The target is signal peptidase I from Pilimelia: MTPPADLPRAAAGGGRPRRRPRRWLAAGAAVAAGAALVLATRGVVAEPVRVESASMAPTLEVGQRVLMDKVSIRLLPPRRSELVVFRGPADGALTLKRVVGVAGDEVSIEDAQLVVNGAKVDEPYVDLASVDGLYYGPVRVPDGMVLVLGDNRAQSVDSRAYGPVPLDAVRGRVPSW

The starting antibody Fv, numbered sequentially along VH and along VL, is: VH: QVQLVQSGAEVKKPGSSVKVSCKASGGSLSNARVSWVRQAPGQGLEWMGWIMPIQGFANYAQKFQGRVIITADESSNTAYMELNSLKSEDTAVYYCAKDSLFFDEESLDVINPEDFIWGQGTMVTVSS VL: DIVLTQTPLSLPVSLGDQASISCRSSQSIKLLIGLNGFHWYLQKPGQSPKLLIYKISERASGVPDRFSGSGSGTDFTLKISRVEAEDLGVYFCSQMILSGRYTFGAGTKLELK

Predicted structure:
Amino acid sequence: MTPPADLPRAAAGGGRPRRRPRRWLAAGAAVAAGAALVLATRGVVAEPVRVESASMAPTLEVGQRVLMDKVSIRLLPPRRSELVVFRGPADGALTLKRVVGVAGDEVSIEDAQLVVNGAKVDEPYVDLASVDGLYYGPVRVPDGMVLVLGDNRAQSVDSRAYGPVPLDAVRGRVPSW
Amino acid sequence: QVQLVQSGAEVKKPGSSVKVSCKASGGSLSNARVSWVRQAPGQGLEWMGWIMPIQGFANYAQKFQGRVIITADESSNTAYMELNSLKSEDTAVYYCAKDSLFFDEESLDVINPEDFIWGQGTMVTVSS
Amino acid sequence: DIVLTQTPLSLPVSLGDQASISCRSSQSIKLLIGLNGFHWYLQKPGQSPKLLIYKISERASGVPDRFSGSGSGTDFTLKISRVEAEDLGVYFCSQMILSGRYTFGAGTKLELK
Repeated sequence: MTPPADLPRAAAGGGRPRRRPRRWLAAGAAVAAGAALVLATRGVVAEPVRVESASMAPTLEVGQRVLMDKVSIRLLPPRRSELVVFRGPADGALTLKRVVGVAGDEVSIEDAQLVVNGAKVDEPYVDLASVDGLYYGPVRVPDGMVLVLGDNRAQSVDSRAYGPVPLDAVRGRVPSW
Repeated sequence: QVQLVQSGAEVKKPGSSVKVSCKASGGSLSNARVSWVRQAPGQGLEWMGWIMPIQGFANYAQKFQGRVIITADESSNTAYMELNSLKSEDTAVYYCAKDSLFFDEESLDVINPEDFIWGQGTMVTVSS
Repeated sequence: DIVLTQTPLSLPVSLGDQASISCRSSQSIKLLIGLNGFHWYLQKPGQSPKLLIYKISERASGVPDRFSGSGSGTDFTLKISRVEAEDLGVYFCSQMILSGRYTFGAGTKLELK
């Protein structure tokens, strides 16, 4: 009733420190894997975007950073009042605007007031005193497109100038809060 | 140097349709907005609509909504305007015009005026 | 829709005269995007229109400095300091300030007395 003592010989106390290259290689691999994950996330899931123009003031200010959701845009098309990032029609530059019309909507601006499907839209973020009674449309938004406006109407180049934006140009949506 | 060359003069009967072509040479329509404007004899210019060929989106003047169809074919670098249900009042010279869009929110420019080009015009005569 | 009203519709001149053509907008144009879309054209007989002045006051390439444009709000003016024979023709103002619409004035015929 004694346990068998098959003990390995204790190693002689080698006080020599050894630097194992496996820890350095493992740390380098972890850093590389982390960098690859960040790049993949940025390419597919979410991307930080810096606001470059005043076109969305006061909702978004120049220099503000926002997070673009790349996943949900592949699942569901944008809805009215959502913020989207898309490639601009002239130079392909990333552009951020508010969706004011979706496929099948009839959109107009009457005395600076947004009208969608015959109903006036309340836009508290728009300073109507800064807009000179501009008219737009009526325009019916085609299938596969969205109509976009900047919140800062006086300083925005948007669908008033270039028409609706195709959904395949939309890179993502920006959660608004 | 970009040039716009339009199709030749046409004589049409009331109730018929006309399709005028506008072919670009020396440059592409893909970065442009192509407008159609007409001028009745002895009268001013009347905007009919525009198309952005890359998007395929056309915007029409209210007066022509439902009668005009503006299209573009990027492979042939050509824009088209079709006017249906012709009347004698539609007798006019029909022009295409191109602007090169230049979207800059700092300056709020939307065109490059140095690249603004008119076609030579197409006379369309509607008579019985 | 916006209306551009040109006055006069006919402007008889002698060579060397100063000429002034007015274009009045039915709506005030205050937004820079609309002001940047305000142009003047010259159409000579048998020709398509040619850009003369763009963005209210900028001369197109090759346009002599005797042409000048000005204006704001509802009132815009084209001036020719000394009319020459090559300046005869019909002058149009135009505006792109509404929702992708282009609007033209009815034209002013500059002609010899």

Every structure and outcome here is a model's prediction, untested by experiment.

## Mutant 1

We begin with VH F57I+F103Y and VL G100S. VH F57 lies against target V139, G163 and P164, VH F103 against P89, A90, V157 and Y162, and VL G100 has no steady partner.

The mutant scores below the start, which remains our template. VH I57 reaches P142 and P164, while VH Y103 keeps only V157. Reduced nonpolar contact may contribute.

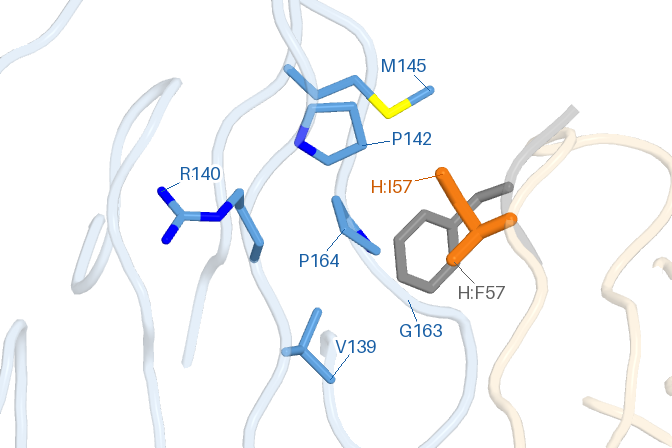
VH F57I near target V139, G163 and P164, with the old side chain gray, the new orange and the target blue. In every panel, a dashed line is a polar contact in that particular model; the discussion ignores those that don't recur across predictions.

## Mutant 2

Next, VH F57Y+F103L and VL S99P replace the same two phenylalanines and a serine resting on target Y136.

Predicted affinity rises, making this the template. VH Y57 covers P142, G163 and P164, and VL P99 adds R160. VH L103 keeps only V157, so broad contact there seems dispensable.

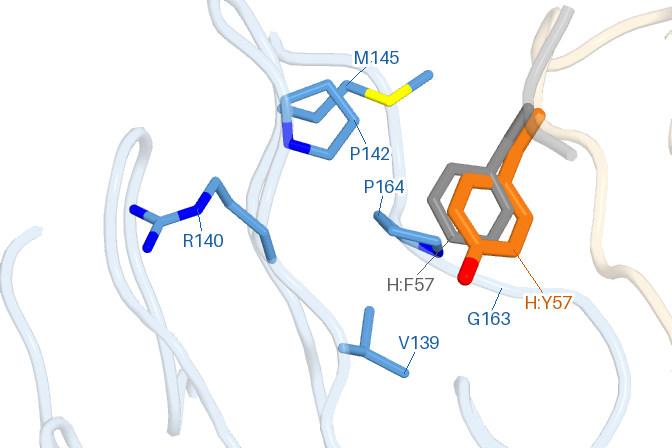
VH F57Y beside target P142, G163 and P164.

## Mutant 3

VH M52N+I54T+Y57F alters CDR-H2. VH M52 touches target P89 and Y162, VH I54 nothing consistently, and VH Y57 the P142/G163/P164 patch.

The result is a predicted loss. VH F57 still packs, but VH N52 only grazes Y162 and VH T54 finds no partner. Polar asparagine probably covers proline and tyrosine rings less well than methionine.

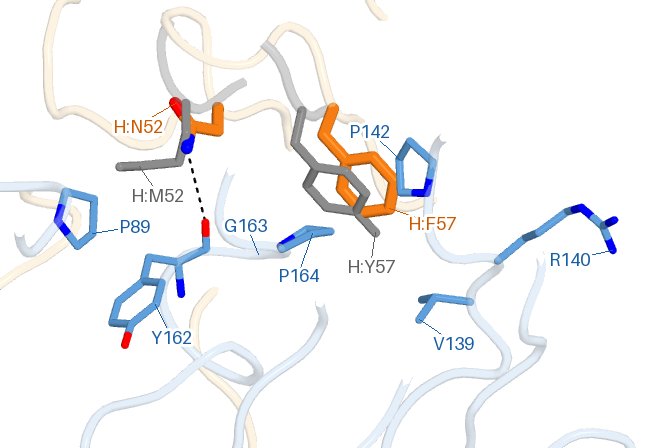
VH M52N+Y57F near target P89, Y162 and P164.

## Mutant 4

In VH Y57K+F102N and VL I33P, the tyrosine leaves that patch, VH F102 was skimming target A90, and VL I33 had no stable contact.

Predicted affinity falls sharply. The antibody shifts, leaving VH K57 on M145, VH N102 unpartnered and VL P33 on A154. A charged, flexible lysine may be a poor substitute for a ring on this nonpolar surface.

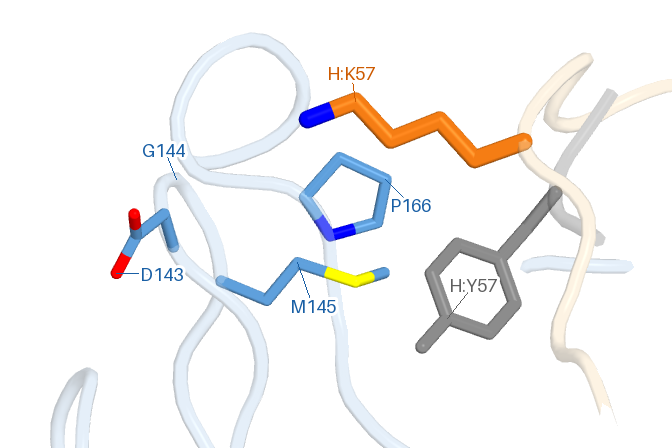
VH Y57K near target M145 and P166, with the old binder overlaid on the new pose.

## Mutant 5

VH R33T and VL G100Q change two hydrogen-bonding residues. VH R33 bonds to the backbone of target A161, and VL G100 bonds backbone to backbone with R160.

This scores far below the template. Neither replacement holds a contact. Threonine is probably too short, and glutamine may disturb a loop shape that glycine allows.

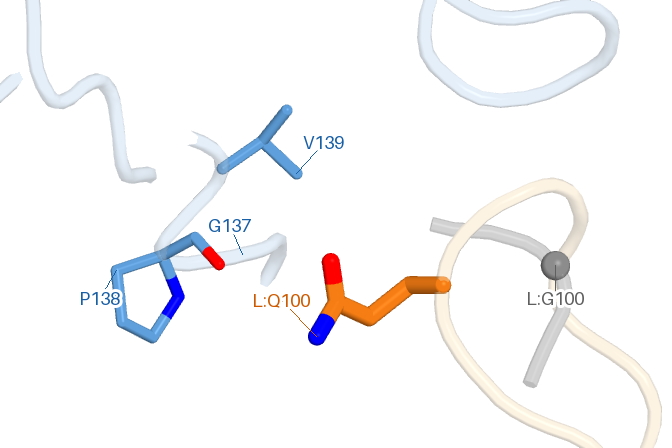
VL G100Q near target G137, P138 and V139, with the old binder overlaid on the new pose.

## Mutant 6

Now take VH N31G+L103I. VH N31 brushes target P89 and A90, while VH L103 sits on V157.

We get a predicted gain and a new template. Both new residues barely meet the target, but VH F102 gains A161 and VL L32 gains A154. The benefit may come from loops resettling, though the contacts don't clearly explain it.

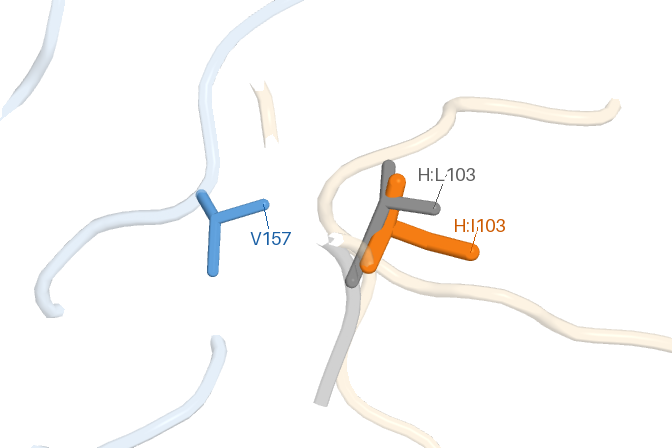
VH L103I beside target V157.

## Mutant 7

Consider VH Q55F+Y57F and VL L32S. VH Q55 touches target P89 and P166 and hydrogen-bonds to the Y162 and P164 backbone. VH Y57 covers V139, G163 and P164, and VL L32 covers L134 and A154.

Predicted affinity falls. Both phenylalanines pack broadly, but VL S32 loses L134 and scarcely reaches A154, while VH F102 leaves A90 and A161. Those losses may outweigh the new packing.

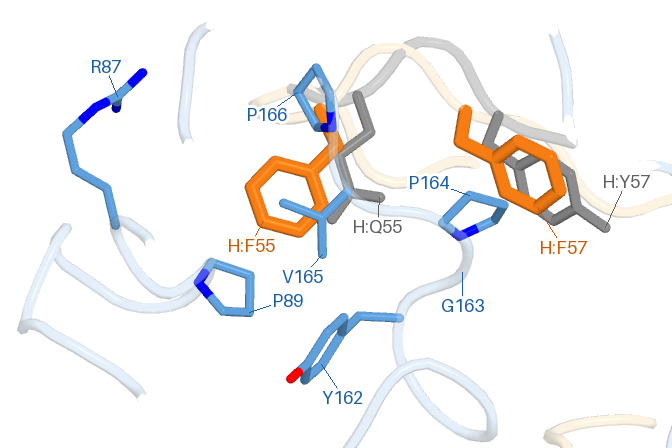
VH Q55F+Y57F among target P89, Y162, P164 and P166.

## Mutant 8

VH Q55F+V110L and VL P99S revisits that glutamine and its backbone bonds. VH V110 has no steady partner here, and VL P99 rests on target Y136 and R160.

This combination scores above the template and replaces it. VH F55 spans P89, Y162, V165 and P166, whereas VH L110 stays unpartnered and VL S99 touches only lightly. An unfavorable pairing of VH D104 with target D91 also disappears. The ring plausibly suits this nonpolar patch, but mutant 7 had it too, so its companions matter.

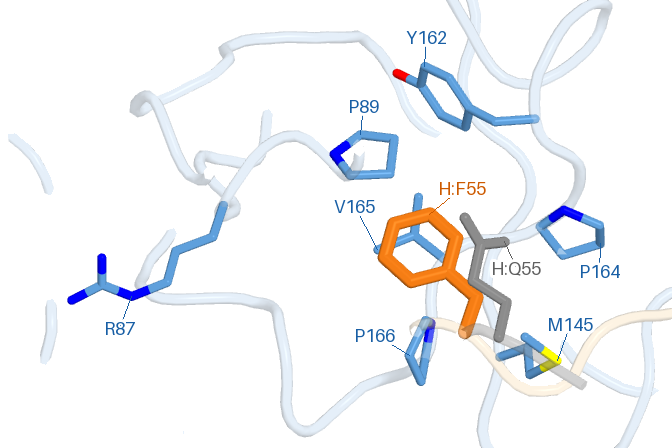
VH Q55F against target P89, Y162, V165 and P166.

## Mutant 9

VL L32S+I33N takes us to CDR-L1. VL L32 contacts target L134 and A154, while VL I33 packs against Q155 and shares a backbone hydrogen bond with A154.

The mutant scores below the template. Both replacements merely graze the surface, and the bond is gone. As in mutant 7, a small polar residue seems to cover this region poorly.

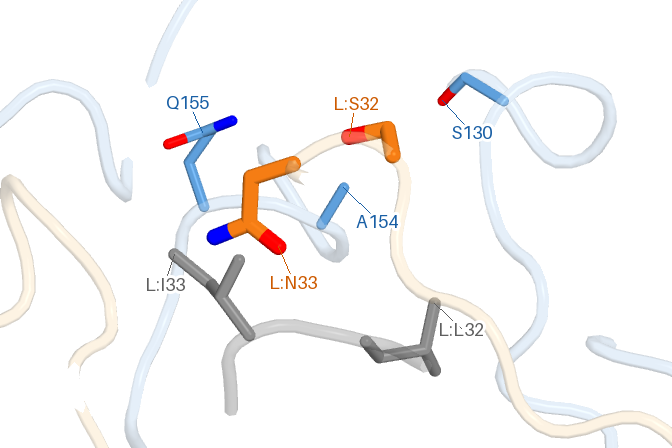
VL L32S+I33N near target S130, A154 and Q155, with the old binder overlaid on the new pose.

## Mutant 10

VH F55I and VL G34Q replace the ring spanning target P89, Y162, V165 and P166, and a glycine lightly touching S156, V157 and A161.

A large predicted loss follows. The pose moves, VH I55 reaches only M145 and P166, and VL Q34 has no lasting contact. Isoleucine may lack the ring's breadth, or glutamine may not fit the glycine's place.

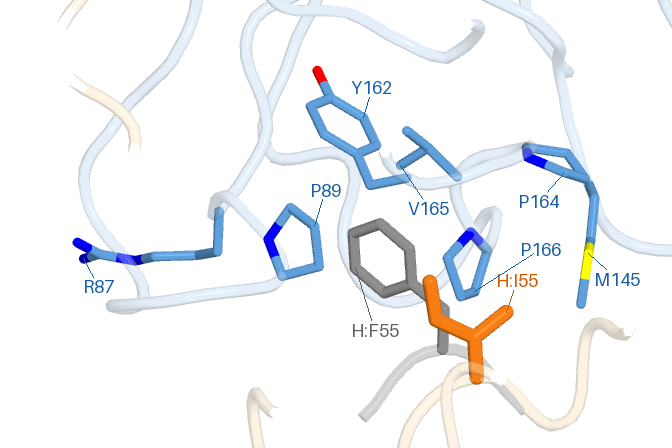
VH F55I near target P89, M145 and P166.

## Mutant 11

With VH F55V+F102Y+I103F, that ring changes again. So do VH F102, on target A90, A161 and Y162, and VH I103, which grazes V157.

Predicted affinity drops steeply as the antibody repositions. VH F103 packs against V157, but VH V55 retains only P166 and VH Y102 disengages. Losing both aromatic contacts around Y162 is a likely cause.

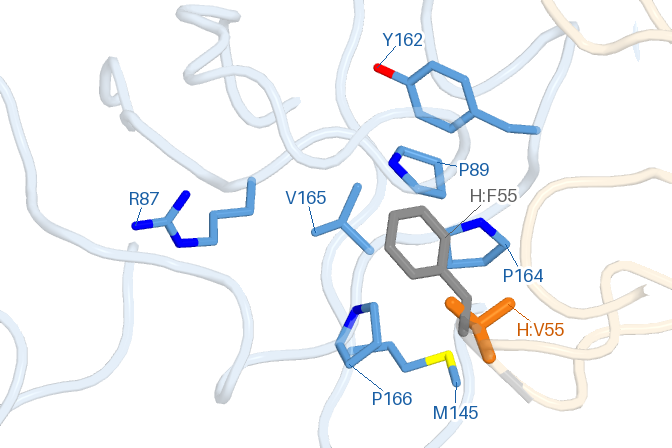
VH F55V near target P89, Y162 and P166.

## Mutant 12

Next come VH Y57P and VL L98R+S99D. VH Y57 covers target P142, M145, G163 and P164. VL L98 lies on L134 and Y135, and VL S99 skims Y135 through G137.

The mutant lands far below the template, in a shifted pose. VH P57 keeps only M145, and VL D99 barely engages. VL R98 bonds to the S156 backbone but sits near R160, so repulsion may compound the lost packing.

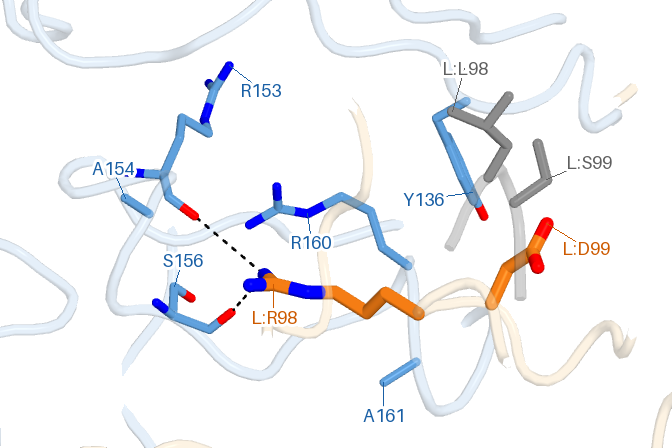
VL L98R+S99D near target Y136, S156 and R160, with the old binder overlaid on the new pose.

## Mutant 13

VH R33G and VL G34N replace the arginine bonded to target A161 and the glycine brushing S156, V157 and A161.

Predicted affinity falls. Neither new residue keeps a partner, the pose shifts, and VH E105 loses its bond to S55. Together with mutant 5, this suggests the arginine helps position the antibody, although neither isolates it.

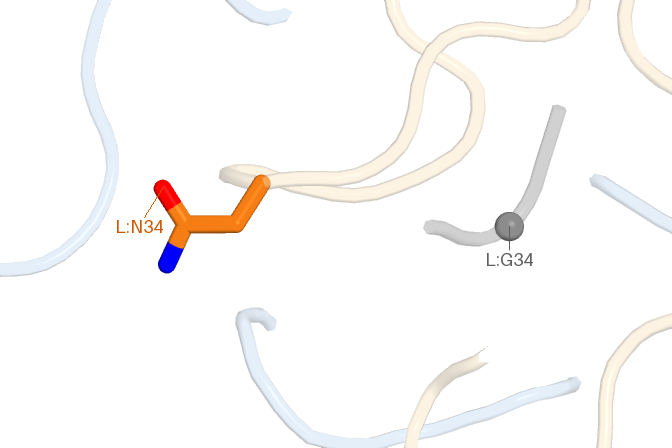
VL G34N, with the old binder overlaid on the new pose and no target residue close enough to draw.

## Mutant 14

In VH S30Y+Y57E and VL I33V, VH S30 starts out grazing target P89. VH Y57 occupies the patch around P164, and VL I33 holds A154 and Q155.

The predicted loss is large, and the antibody moves. VH Y30 and VL V33 make no steady contacts. VH E57 reaches only M145, as lysine and proline did, which suggests this patch prefers an aromatic ring.

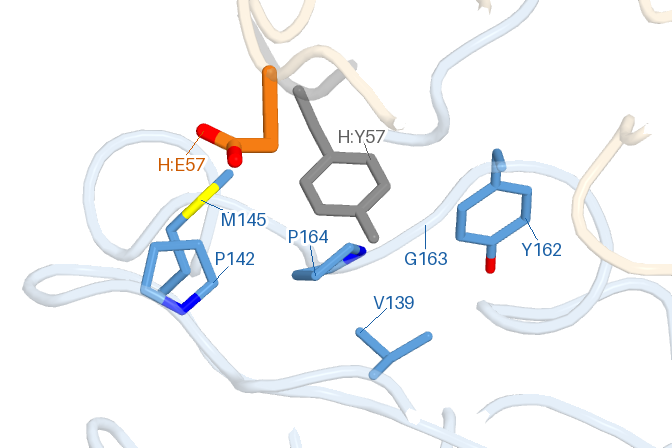
VH Y57E near target P142, M145 and P164.

## Mutant 15

VH R33W+F55Q changes the hydrogen-bond donor to target A161 and the ring on P89, Y162, V165 and P166.

It scores below the template. VH W33 preserves the backbone bond and adds packing on A161. VH Q55 bonds to the P164 backbone but gives up packing on Y162 and V165, which may be the greater cost.

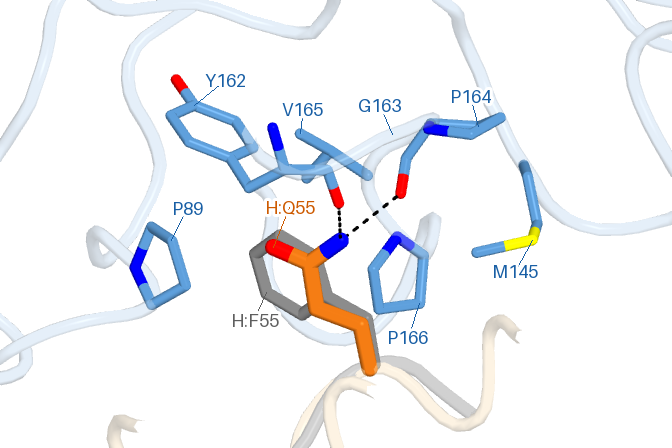
VH F55Q near target P89, P164 and P166.

## Mutant 16

Now VH W50F+E105F. VH W50 rests on target Y162. VH E105 forms a salt bridge with K97 and hydrogen-bonds to S53, S55 and the V157 backbone.

Predicted affinity falls a long way. VH F50 loses contact, and VH F105 only packs against V157. Phenylalanine cannot replace a carboxylate's polar network, which probably explains much of the drop.

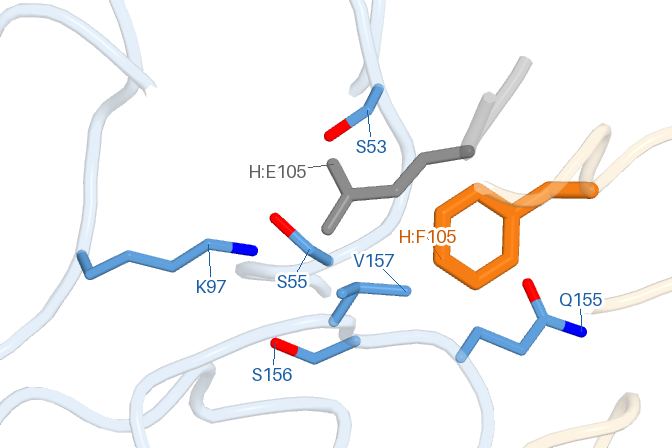
VH E105F among target S53, S55, K97 and V157.

## What the target wants

The best design is mutant 8, which scores far above the start and has a confidently predicted interface. It carries VH N31G+Q55F+F57Y+F103I+V110L, with VL back at its original sequence: VH: QVQLVQSGAEVKKPGSSVKVSCKASGGSLSGARVSWVRQAPGQGLEWMGWIMPIFGYANYAQKFQGRVIITADESSNTAYMELNSLKSEDTAVYYCAKDSLFIDEESLDLINPEDFIWGQGTMVTVSS VL: DIVLTQTPLSLPVSLGDQASISCRSSQSIKLLIGLNGFHWYLQKPGQSPKLLIYKISERASGVPDRFSGSGSGTDFTLKISRVEAEDLGVYFCSQMILSGRYTFGAGTKLELK

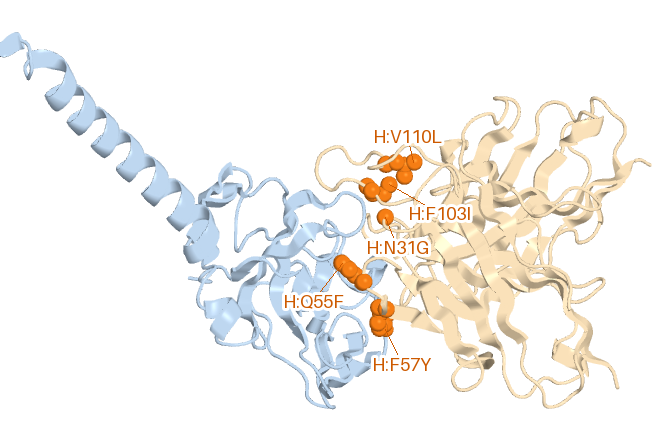
The final complex, with the target pale blue, the binder pale orange and changed side chains as orange spheres.

Since every mutant combines swaps, individual preferences remain inferences. The predictions favor broad nonpolar coverage of target P89 and the stretch from Y162 to P166, supplied by aromatic VH W50, F55, Y57 and F102 alongside VH M52. They also favor two polar anchors: the VH E105 carboxylate facing target S53, S55 and K97, and a long hydrogen-bond donor, VH R33, reaching the A161 backbone.

On VL, they favor aliphatic L32, I33 and L98 against target L134, Y135, A154 and Q155, and keeping glycine at VL 34 and 100. The swaps to avoid are those that put charge or proline at VH 57, shrink VH 55, remove either polar anchor, or bring positive charge beside target R160.